Target: DUF1499 domain-containing protein from Fodinicurvata, numbered from the first residue shown: MSTAQTDVLALSPPATPNWHVAAPDGVREDIAGSRSPLYPLTVAALRTSFRNIVLAQPRISCLYQAQAEREADIYEQRSPVFGFKDVIQVWSLQQNEQPQLSGLVIYSRALTGYYDFGVNRRRVRRWLRDLSRSLERTE

Starting antibody Fv, heavy chain (HC) and light chain (LC), each numbered sequentially along its own chain: VH: EVKLVESGGGLVKPGGSLKLSCAASGFTISNAFMSWVRQTADKRLEWVASIFDGGKSGYSGSVKGRFTISRDIARNILYLQMSSLRSEDTAMYYCARMENGKYDSNHWGQGTLVTVSS VL: DVVVTQTPLSLPVSLGDQASISCRSSEVDDDDDDDYFLEWYLQKPGQSPKLLIYKVSNRAPGVPDRFSGSGSGTDFTLKISRVEAEDLGVYYCFDLTGDNFKFGGGTKLEIK

This is the structural model for those sequences.
Amino acid sequence: MSTAQTDVLALSPPATPNWHVAAPDGVREDIAGSRSPLYPLTVAALRTSFRNIVLAQPRISCLYQAQAEREADIYEQRSPVFGFKDVIQVWSLQQNEQPQLSGLVIYSRALTGYYDFGVNRRRVRRWLRDLSRSLERTE
Amino acid sequence: EVKLVESGGGLVKPGGSLKLSCAASGFTISNAFMSWVRQTADKRLEWVASIFDGGKSGYSGSVKGRFTISRDIARNILYLQMSSLRSEDTAMYYCARMENGKYDSNHWGQGTLVTVSS
Amino acid sequence: DVVVTQTPLSLPVSLGDQASISCRSSEVDDDDDDDYFLEWYLQKPGQSPKLLIYKVSNRAPGVPDRFSGSGSGTDFTLKISRVEAEDLGVYYCFDLTGDNFKFGGGTKLEIK
């Protein structure tokens, strides 16, 4: 169900305030609530690095690993107190004007309910911070 | 008119059990974000447990494993089953409907007193 | 391990004064965040608590516009522009951000 692939250009978040999108400058600015950095990595390397960050998280499941450039990795995380399921879709995109750079689009959403109590925004921001710190250490 | 009426409080010895009830009227409990909140004699408030419209529930660390929140949707009643009670559980217990996207106000009942004493 | 600290513990006022009550969450995040879920309640003597403000700044239905909430990050404020006798009692903040369901310790608004 939640593993259906969606093109990043076709994302249509719900009206309920229970999701968050991070994207690079110039990508889906109509829905992105925060910026995702650009990294001097290939799409494949960036995708692998972020997968490592996500799979180290508690209560996480990988529902689908992208097998083509336009596909998203799809994850599910359960909240620690109430057990709500959130779905996280992650695209790794090459920068058109600077092909040595790549960035992430991350769409994190609750499957049910009205409020997410800020969980989706915090998740996305924290995971991007962890990725950036991880990449600085390895280089 | 929204109304919440708690019952089931009383005096109980440490290690004992009580089941609190909250009869709800004026709204459908299955659509609501419902909570139990307690107030100790020093007037401090503590969140105890909540249950969402989809039935997911959660507990404060101080009561997890000892208390169970549940509801009877057909009768529109919220419950709090308390077990392994301790003196620090002594409080006025309030049932509350919390603000959510469906209901933009909240309501609290009058409370029911639980006293845990030897 | 989140702590919600509310100040002052007691706030003596004269009727007609402006009053200001602070609530601080110990979960520090320097980012501005528009998804904070912080509520303010008033408990009058002999009554149960009643919601005044939800999601930081939204007044509950029927709450007079002399009540306003504001804040971001870790610091939140409830202001009463002209205190009336019906406003006396104990005020609580309640932080529901994330899985942080914690009340502040309360502020007693009382006549000087």

The structures here are modelled, and the effects on binding are a structure prediction model's presumably reasonable guesses; none of it has been measured.

## HC G54D

The first mutant changes a glycine in CDR-H2 to aspartate. The swap is predicted to be neutral, so the starting design remains the template.

HC G54 has no steady contact with the target. In its place, D54 forms an H-bond to target T112. Elsewhere, HC K56 no longer sits close to the like-charged R78 of the target, but two light-chain contacts disappear: D31 packing on target R125, and K55 packing on target Y115. A plausible reading is that the new polar contact is offset by those losses.

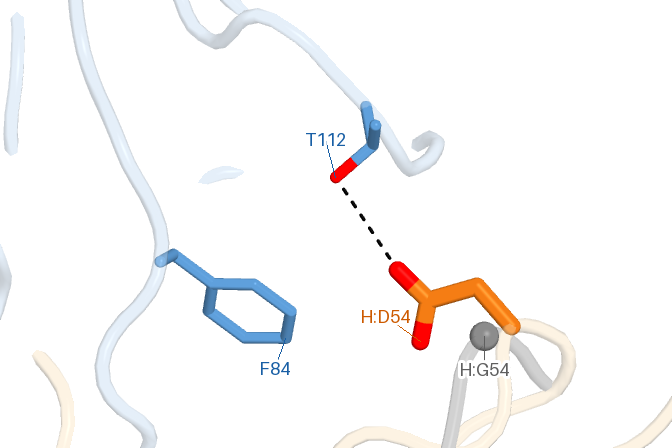
HC G54D near target residues F84 and T112, with the old side chain in gray, the new one in orange and the target's residues in blue. Only one of the repeated predictions is pictured each time, with dashes for its possible hydrogen bonds; a bond that most other predictions lack is treated as absent in the text.

## LC N100R

This mutant places an arginine in CDR-L3, where the template has asparagine. It too is predicted to be neutral, and the template does not change.

N100 makes no steady contact with the target. R100 comes close to target R122, a residue of the same positive charge, which should be unfavorable by itself. Yet two contacts appear in CDR-L1: a salt bridge from LC E27 to target R126, and an H-bond from the backbone of LC D33 to target R121. These gains may compensate for the repulsion.

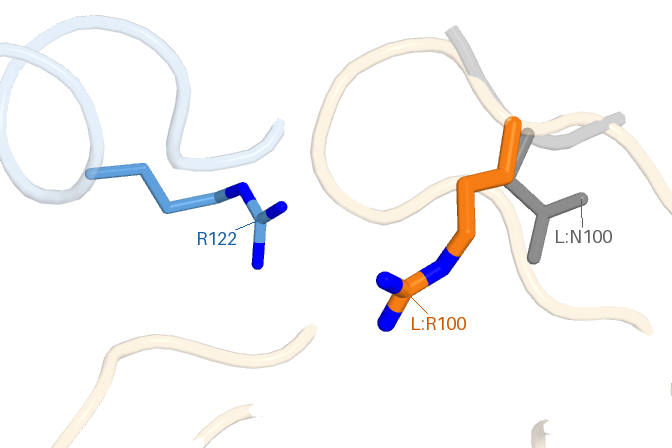
LC N100R near target residue R122.

## LC D99F

Next, the aspartate beside that position in CDR-L3 becomes phenylalanine. This swap is predicted to be strongly beneficial, and the mutant carrying F99 becomes the new template.

D99 packs on P80 and V81 of the target, two nonpolar residues that give its charge no partner. F99 instead packs on F82, F84, F117 and V119. The likely reason is simple: a large aromatic side chain suits a greasy, largely aromatic surface far better than a small charged one. CDR-L1 shifts as well. LC D29 now packs on target R126 and forms a salt bridge with it, and the backbone of LC D33 H-bonds to target R121, while LC D31 no longer packs on target R125.

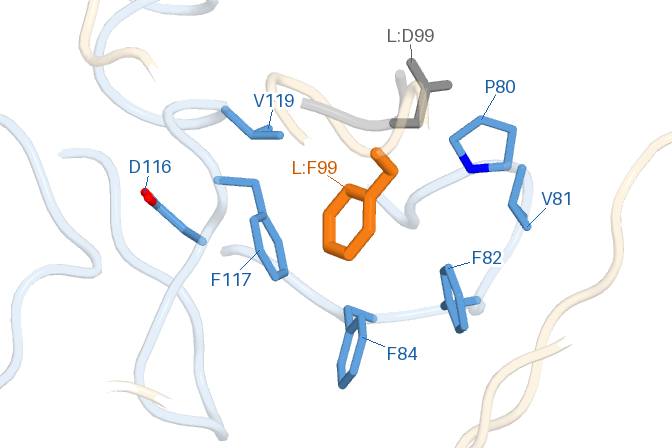
LC D99F near target residues P80, V81, F82, F84, D116, F117 and V119.

## HC N100R

In CDR-H3, asparagine gives way to arginine. The mutant is predicted to be deleterious, so the template with LC F99 is kept.

HC N100 only grazes target Y114 and Y115, whereas R100 packs on Y115. That looks like a gain, but the neighboring HC E99 loses both its H-bond to Y115 and its packing there. The longer arginine may be taking over the tyrosine at the expense of E99, exchanging one contact for another instead of adding to the interface.

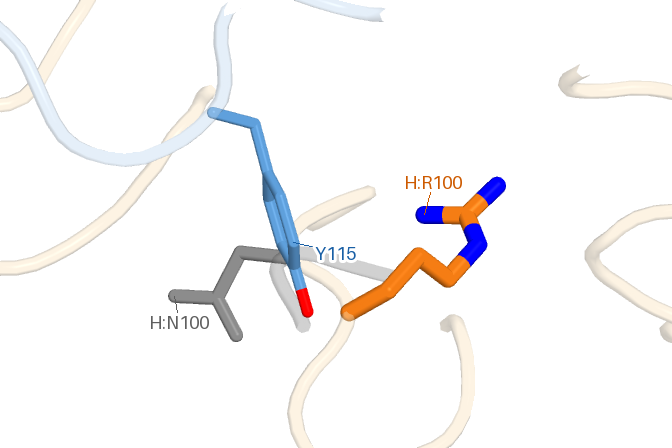
HC N100R near target residue Y115, with the old binder laid onto the new pose.

## HC S50W

Here a small serine in CDR-H2 is replaced by tryptophan, the largest side chain. A strongly deleterious effect is predicted, and the template stands.

S50 packs on target F82. W50 packs on both F82 and F84, so the swap itself adds aromatic contact. The cost falls on HC F52, which loses its packing on target F82 and F117. A salt bridge between LC E27 and target R122 is lost too. The tryptophan is probably too bulky for this spot, crowding an aromatic residue that already serves the same surface.

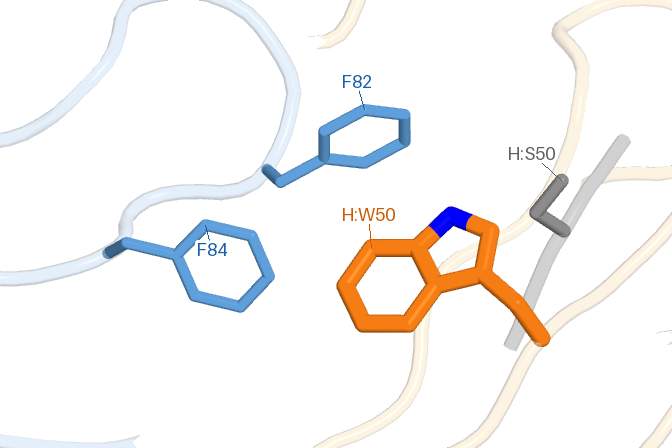
HC S50W near target residues F82 and F84.

## LC D32Q

CDR-L1 of this antibody holds a long run of aspartates, and this mutant turns one of them into glutamine. The change is predicted to be neutral; the template carries on as it was.

Neither D32 nor Q32 has a steady contact with the target in these models. Two salt bridges made by other residues do disappear, LC E27 with target R122 and LC D35 with target R121, without a predicted penalty. Since D32 itself has no direct partner, its negative charge may matter little here.

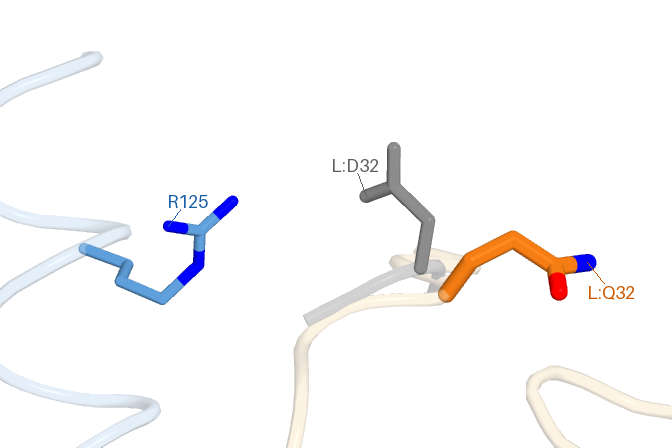
LC D32Q near target residue R125.

## LC F101P

Late in CDR-L3, phenylalanine is exchanged for proline. The mutant is predicted to be deleterious and the template is retained.

F101 packs on target F82 and F117. P101 scarcely reaches F82 and leaves F117 alone. LC D30 gains a salt bridge with target R122, but HC E99 loses its H-bond to and packing on target Y115, and LC D29 no longer packs on target R126. The smaller, non-aromatic proline probably covers too little of the two phenylalanines.

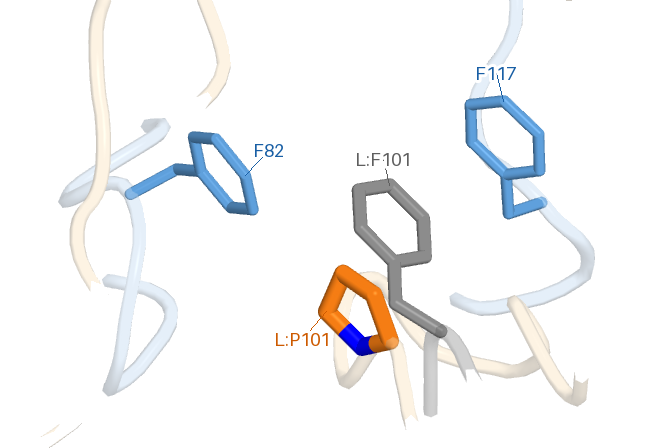
LC F101P near target residues F82 and F117.

## HC S50E

Position 50 of CDR-H2 is changed again, this time to glutamate. The swap is predicted to be deleterious, and the template is unchanged.

E50 still packs on target F82, as S50 does. Around it, HC F33 gains packing on target Y115 and LC D34 a salt bridge with target R121. Against that, HC F52 stops packing on target F117, HC E99 loses its H-bond to target Y115, and LC D33 its packing on target R125. Glutamate is larger than serine and brings a charge to an aromatic surface, and either property could be at fault. As with tryptophan at this position, F52 loses contact.

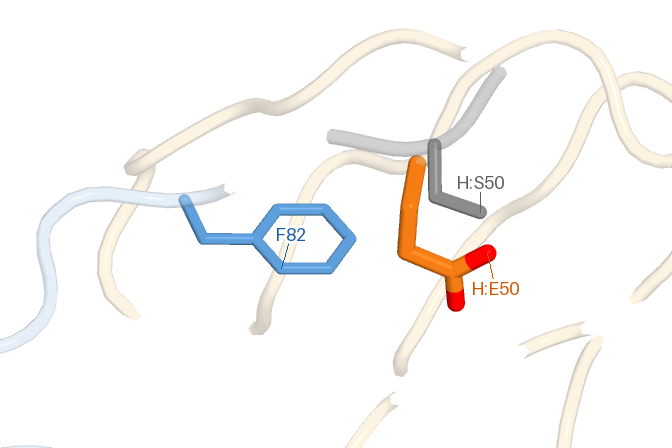
HC S50E near target residue F82.

## LC F101K

Lysine now takes the place of phenylalanine in CDR-L3. This is predicted to be strongly deleterious, and the template holds.

K101 keeps packing on target F82 but loses F117. HC K102 newly packs on target Y114, while HC E99 loses both of its contacts with target Y115 and LC D29 its packing on target R126. Lysine is long enough to reach the surface, but it is neither aromatic nor neutral, which likely makes it a poor match for two phenylalanines.

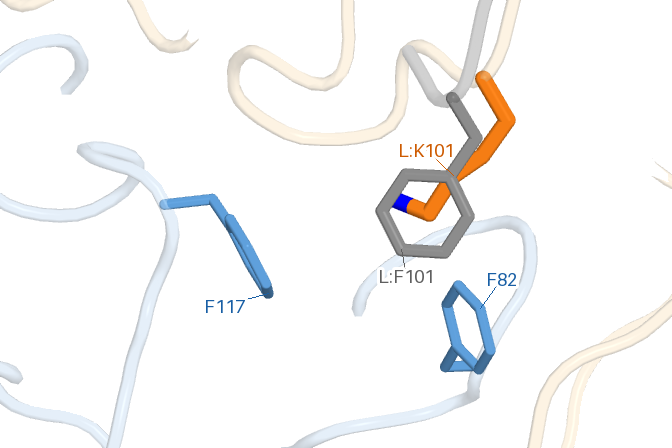
LC F101K near target residues F82 and F117.

## LC N100R beside F99

The asparagine-to-arginine swap from earlier is repeated, now in a template that has F99 next door. This time it is predicted to be beneficial, and the mutant with LC D99F/N100R becomes the template.

As before, N100 has no steady contact and R100 lies close to the like-charged target R122. LC D30 gains a salt bridge with R122, while LC D35 loses one with target R121. One salt bridge gained and one lost do not explain the improvement. What the comparison does show is that the same swap can be predicted to behave differently once its neighbor has changed.

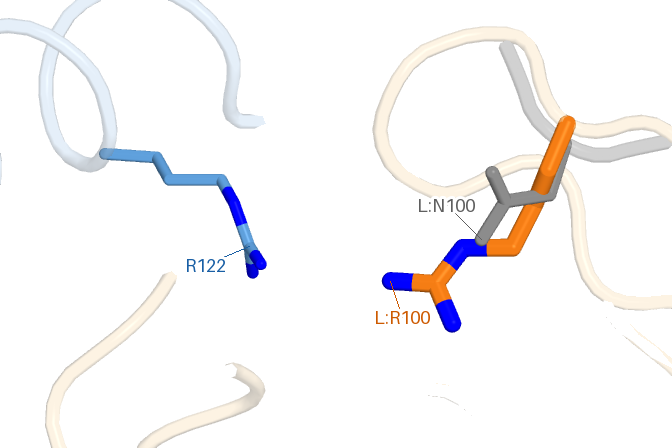
LC N100R near target residue R122, in the template carrying F99.

## LC D35Y

At the end of the acidic run in CDR-L1, aspartate becomes tyrosine. The swap is predicted to be deleterious, leaving the template in place.

D35 packs on target R121. Y35 packs on R121 and also on G118, so contact is not what is missing. However, LC D29 loses its salt bridge with target R122 and its packing on R126, and LC D30 loses its salt bridge with R122. The mutant also gives up a negative charge facing a strongly basic helix, a likely part of the cost.

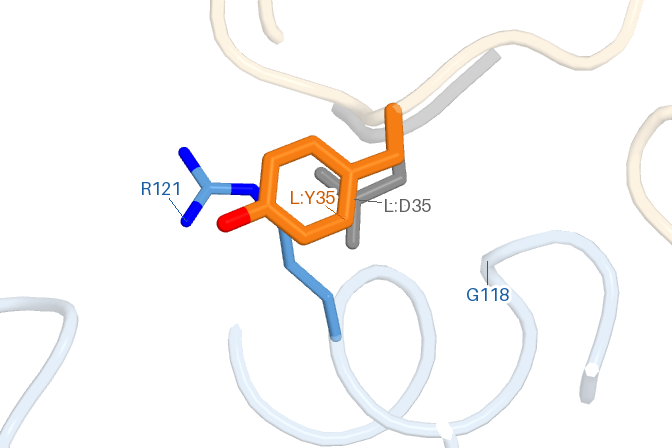
LC D35Y near target residues G118 and R121.

## LC R100Y

The recently introduced arginine in CDR-L3 is swapped for tyrosine. A deleterious effect is predicted, so R100 stays in the template.

Y100 moves away from the like charge of target R122 and just brushes P80 and V81. LC F99 gains packing on target D116. In CDR-L1, though, LC D29 loses its salt bridge with target R122 and its packing on R126, and LC D33 its salt bridge with target R125. Relieving the apparent repulsion therefore does not help, and the losses in CDR-L1 may outweigh it.

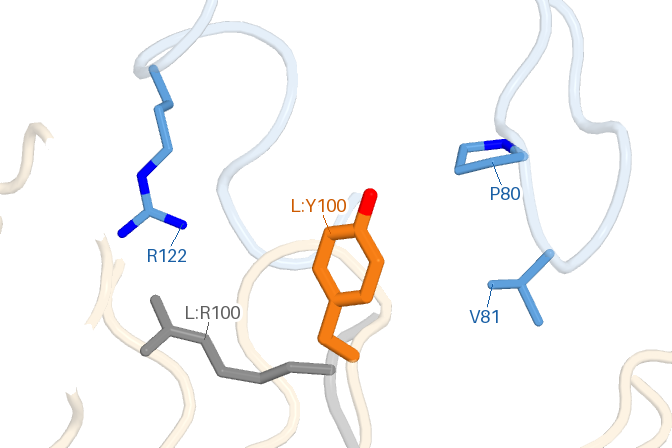
LC R100Y near target residues P80, V81 and R122.

## LC L96M

Leucine in CDR-L3 is replaced by methionine, another nonpolar side chain of similar size. The mutant is predicted to be neutral; the template does not change.

L96 packs on target F117, and M96 does the same, with no other contact altered. Such close relatives can probably stand in for each other against this aromatic ring.

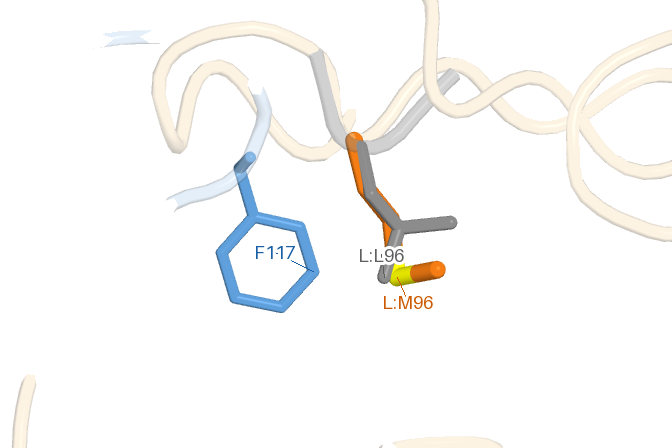
LC L96M near target residue F117.

## LC D35N

Asparagine at LC 35 nearly preserves the shape of aspartate while removing its charge. It is predicted to be deleterious, and the template keeps D35.

N35 only skims target G118 and R121, where D35 packs on R121. LC D34 gains a salt bridge with R121, but LC D29 loses its packing on and salt bridge with target R126, and LC D33 its salt bridge with target R125. Because size barely changes, the lost charge is the natural suspect, which also fits the result with tyrosine.

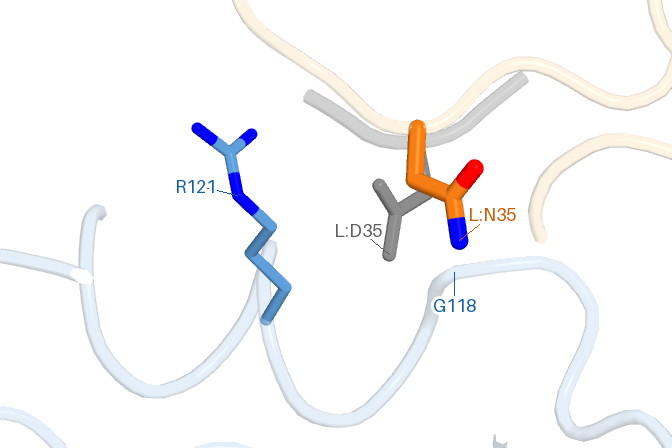
LC D35N near target residues G118 and R121.

## LC D31W

Another CDR-L1 aspartate is changed, here to tryptophan. The swap is predicted to be deleterious, and the template remains.

D31 forms a salt bridge with target R125. W31 packs on R125 and R129 instead, covering more of the helix without a charge to pair with either arginine. That missing charge probably counts for more than the added surface.

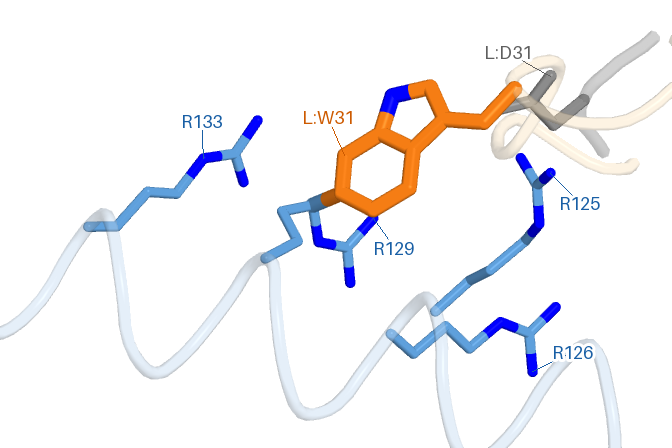
LC D31W near target residues R125, R126, R129 and R133.

## LC E27L

Near the start of CDR-L1, glutamate becomes leucine. The mutant is predicted to be deleterious, so E27 is kept in the template.

E27 forms a salt bridge with target R122, and L27 has no steady contact at all. Nearby pairings also shift: LC D31 gains a salt bridge with target R129, while LC D29 loses one with R129 and LC D34 one with R125. A nonpolar leucine has no charge to offer an arginine, which likely explains the loss.

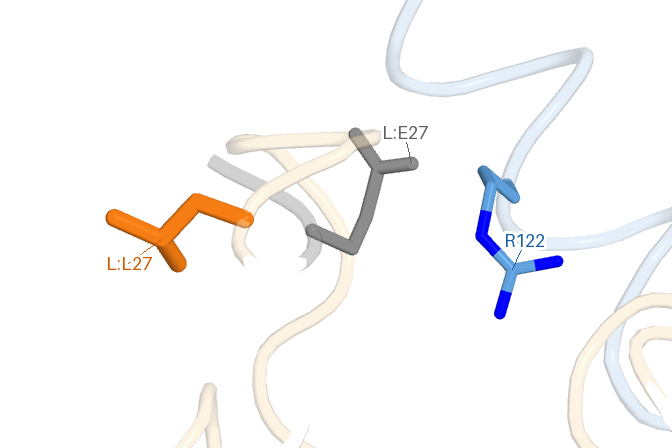
LC E27L near target residue R122.

## LC D29T

Threonine replaces aspartate at LC 29, also in CDR-L1. The effect is predicted to be strongly deleterious, and the template is kept.

D29 forms salt bridges with target R122, R126 and R129, and packs on R126. T29 has no steady contact with any of them, and LC D30 loses its salt bridge with R122 as well. Threonine is polar but uncharged, so it probably cannot replace an acid placed among three arginines.

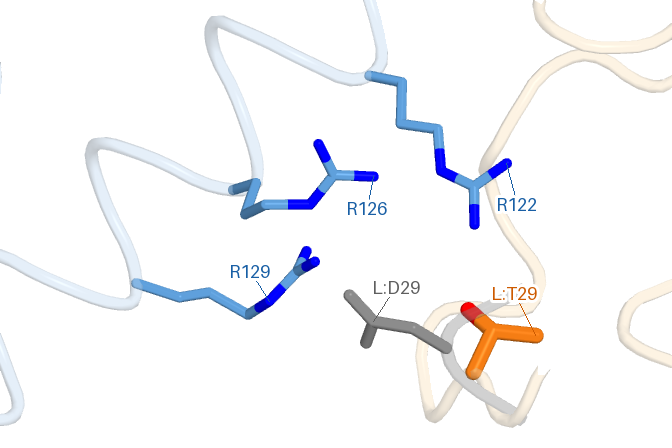
LC D29T near target residues R122, R126 and R129.

## The best design

The best design is the last template, the starting antibody with LC D99F/N100R. It is predicted to bind far better than the start.

Final antibody Fv, heavy chain and light chain: VH: EVKLVESGGGLVKPGGSLKLSCAASGFTISNAFMSWVRQTADKRLEWVASIFDGGKSGYSGSVKGRFTISRDIARNILYLQMSSLRSEDTAMYYCARMENGKYDSNHWGQGTLVTVSS VL: DVVVTQTPLSLPVSLGDQASISCRSSEVDDDDDDDYFLEWYLQKPGQSPKLLIYKVSNRAPGVPDRFSGSGSGTDFTLKISRVEAEDLGVYYCFDLTGFRFKFGGGTKLEIK

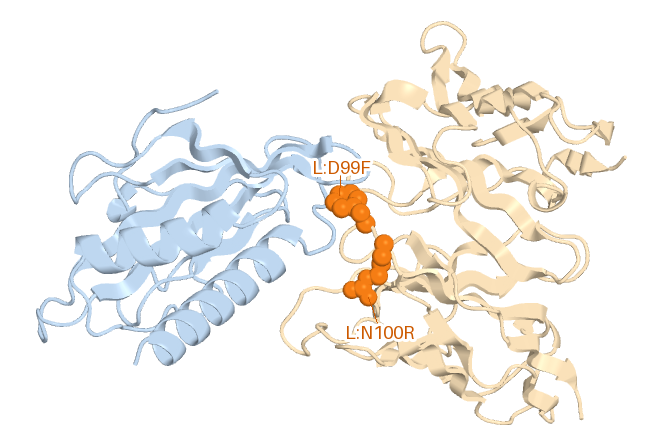
The whole final complex, with the target in pale blue, the binder in pale orange and the side chains that differ from the start as orange spheres.

## What this target wants from a binder

The predictions favor a binder that treats this site as two surfaces. The first is nonpolar and aromatic, built around target F82, F84 and F117. It calls for aromatic side chains at LC 99 and LC 101, with proline and lysine both predicted to be poor at LC 101, and for a nonpolar one at LC 96, where leucine and methionine look equivalent. HC F52 packs on the same surface, and HC 50 beside it is best kept small, since tryptophan and glutamate are both predicted to hurt.

The second is the basic helix with target R121, R122, R125, R126 and R129. It favors acids in CDR-L1 at LC 27, 29, 31 and 35, with D29 appearing the most sensitive. Uncharged replacements at these positions are predicted to be costly, even when they add contact. Not every acid matters equally, as D32 tolerates glutamine.

Between these surfaces, HC E99 contacts target Y115, and an arginine next to it at HC 100 is best avoided. Arginine at LC 100 is the least certain lesson: it is predicted to help only beside F99, and its contacts do not say why.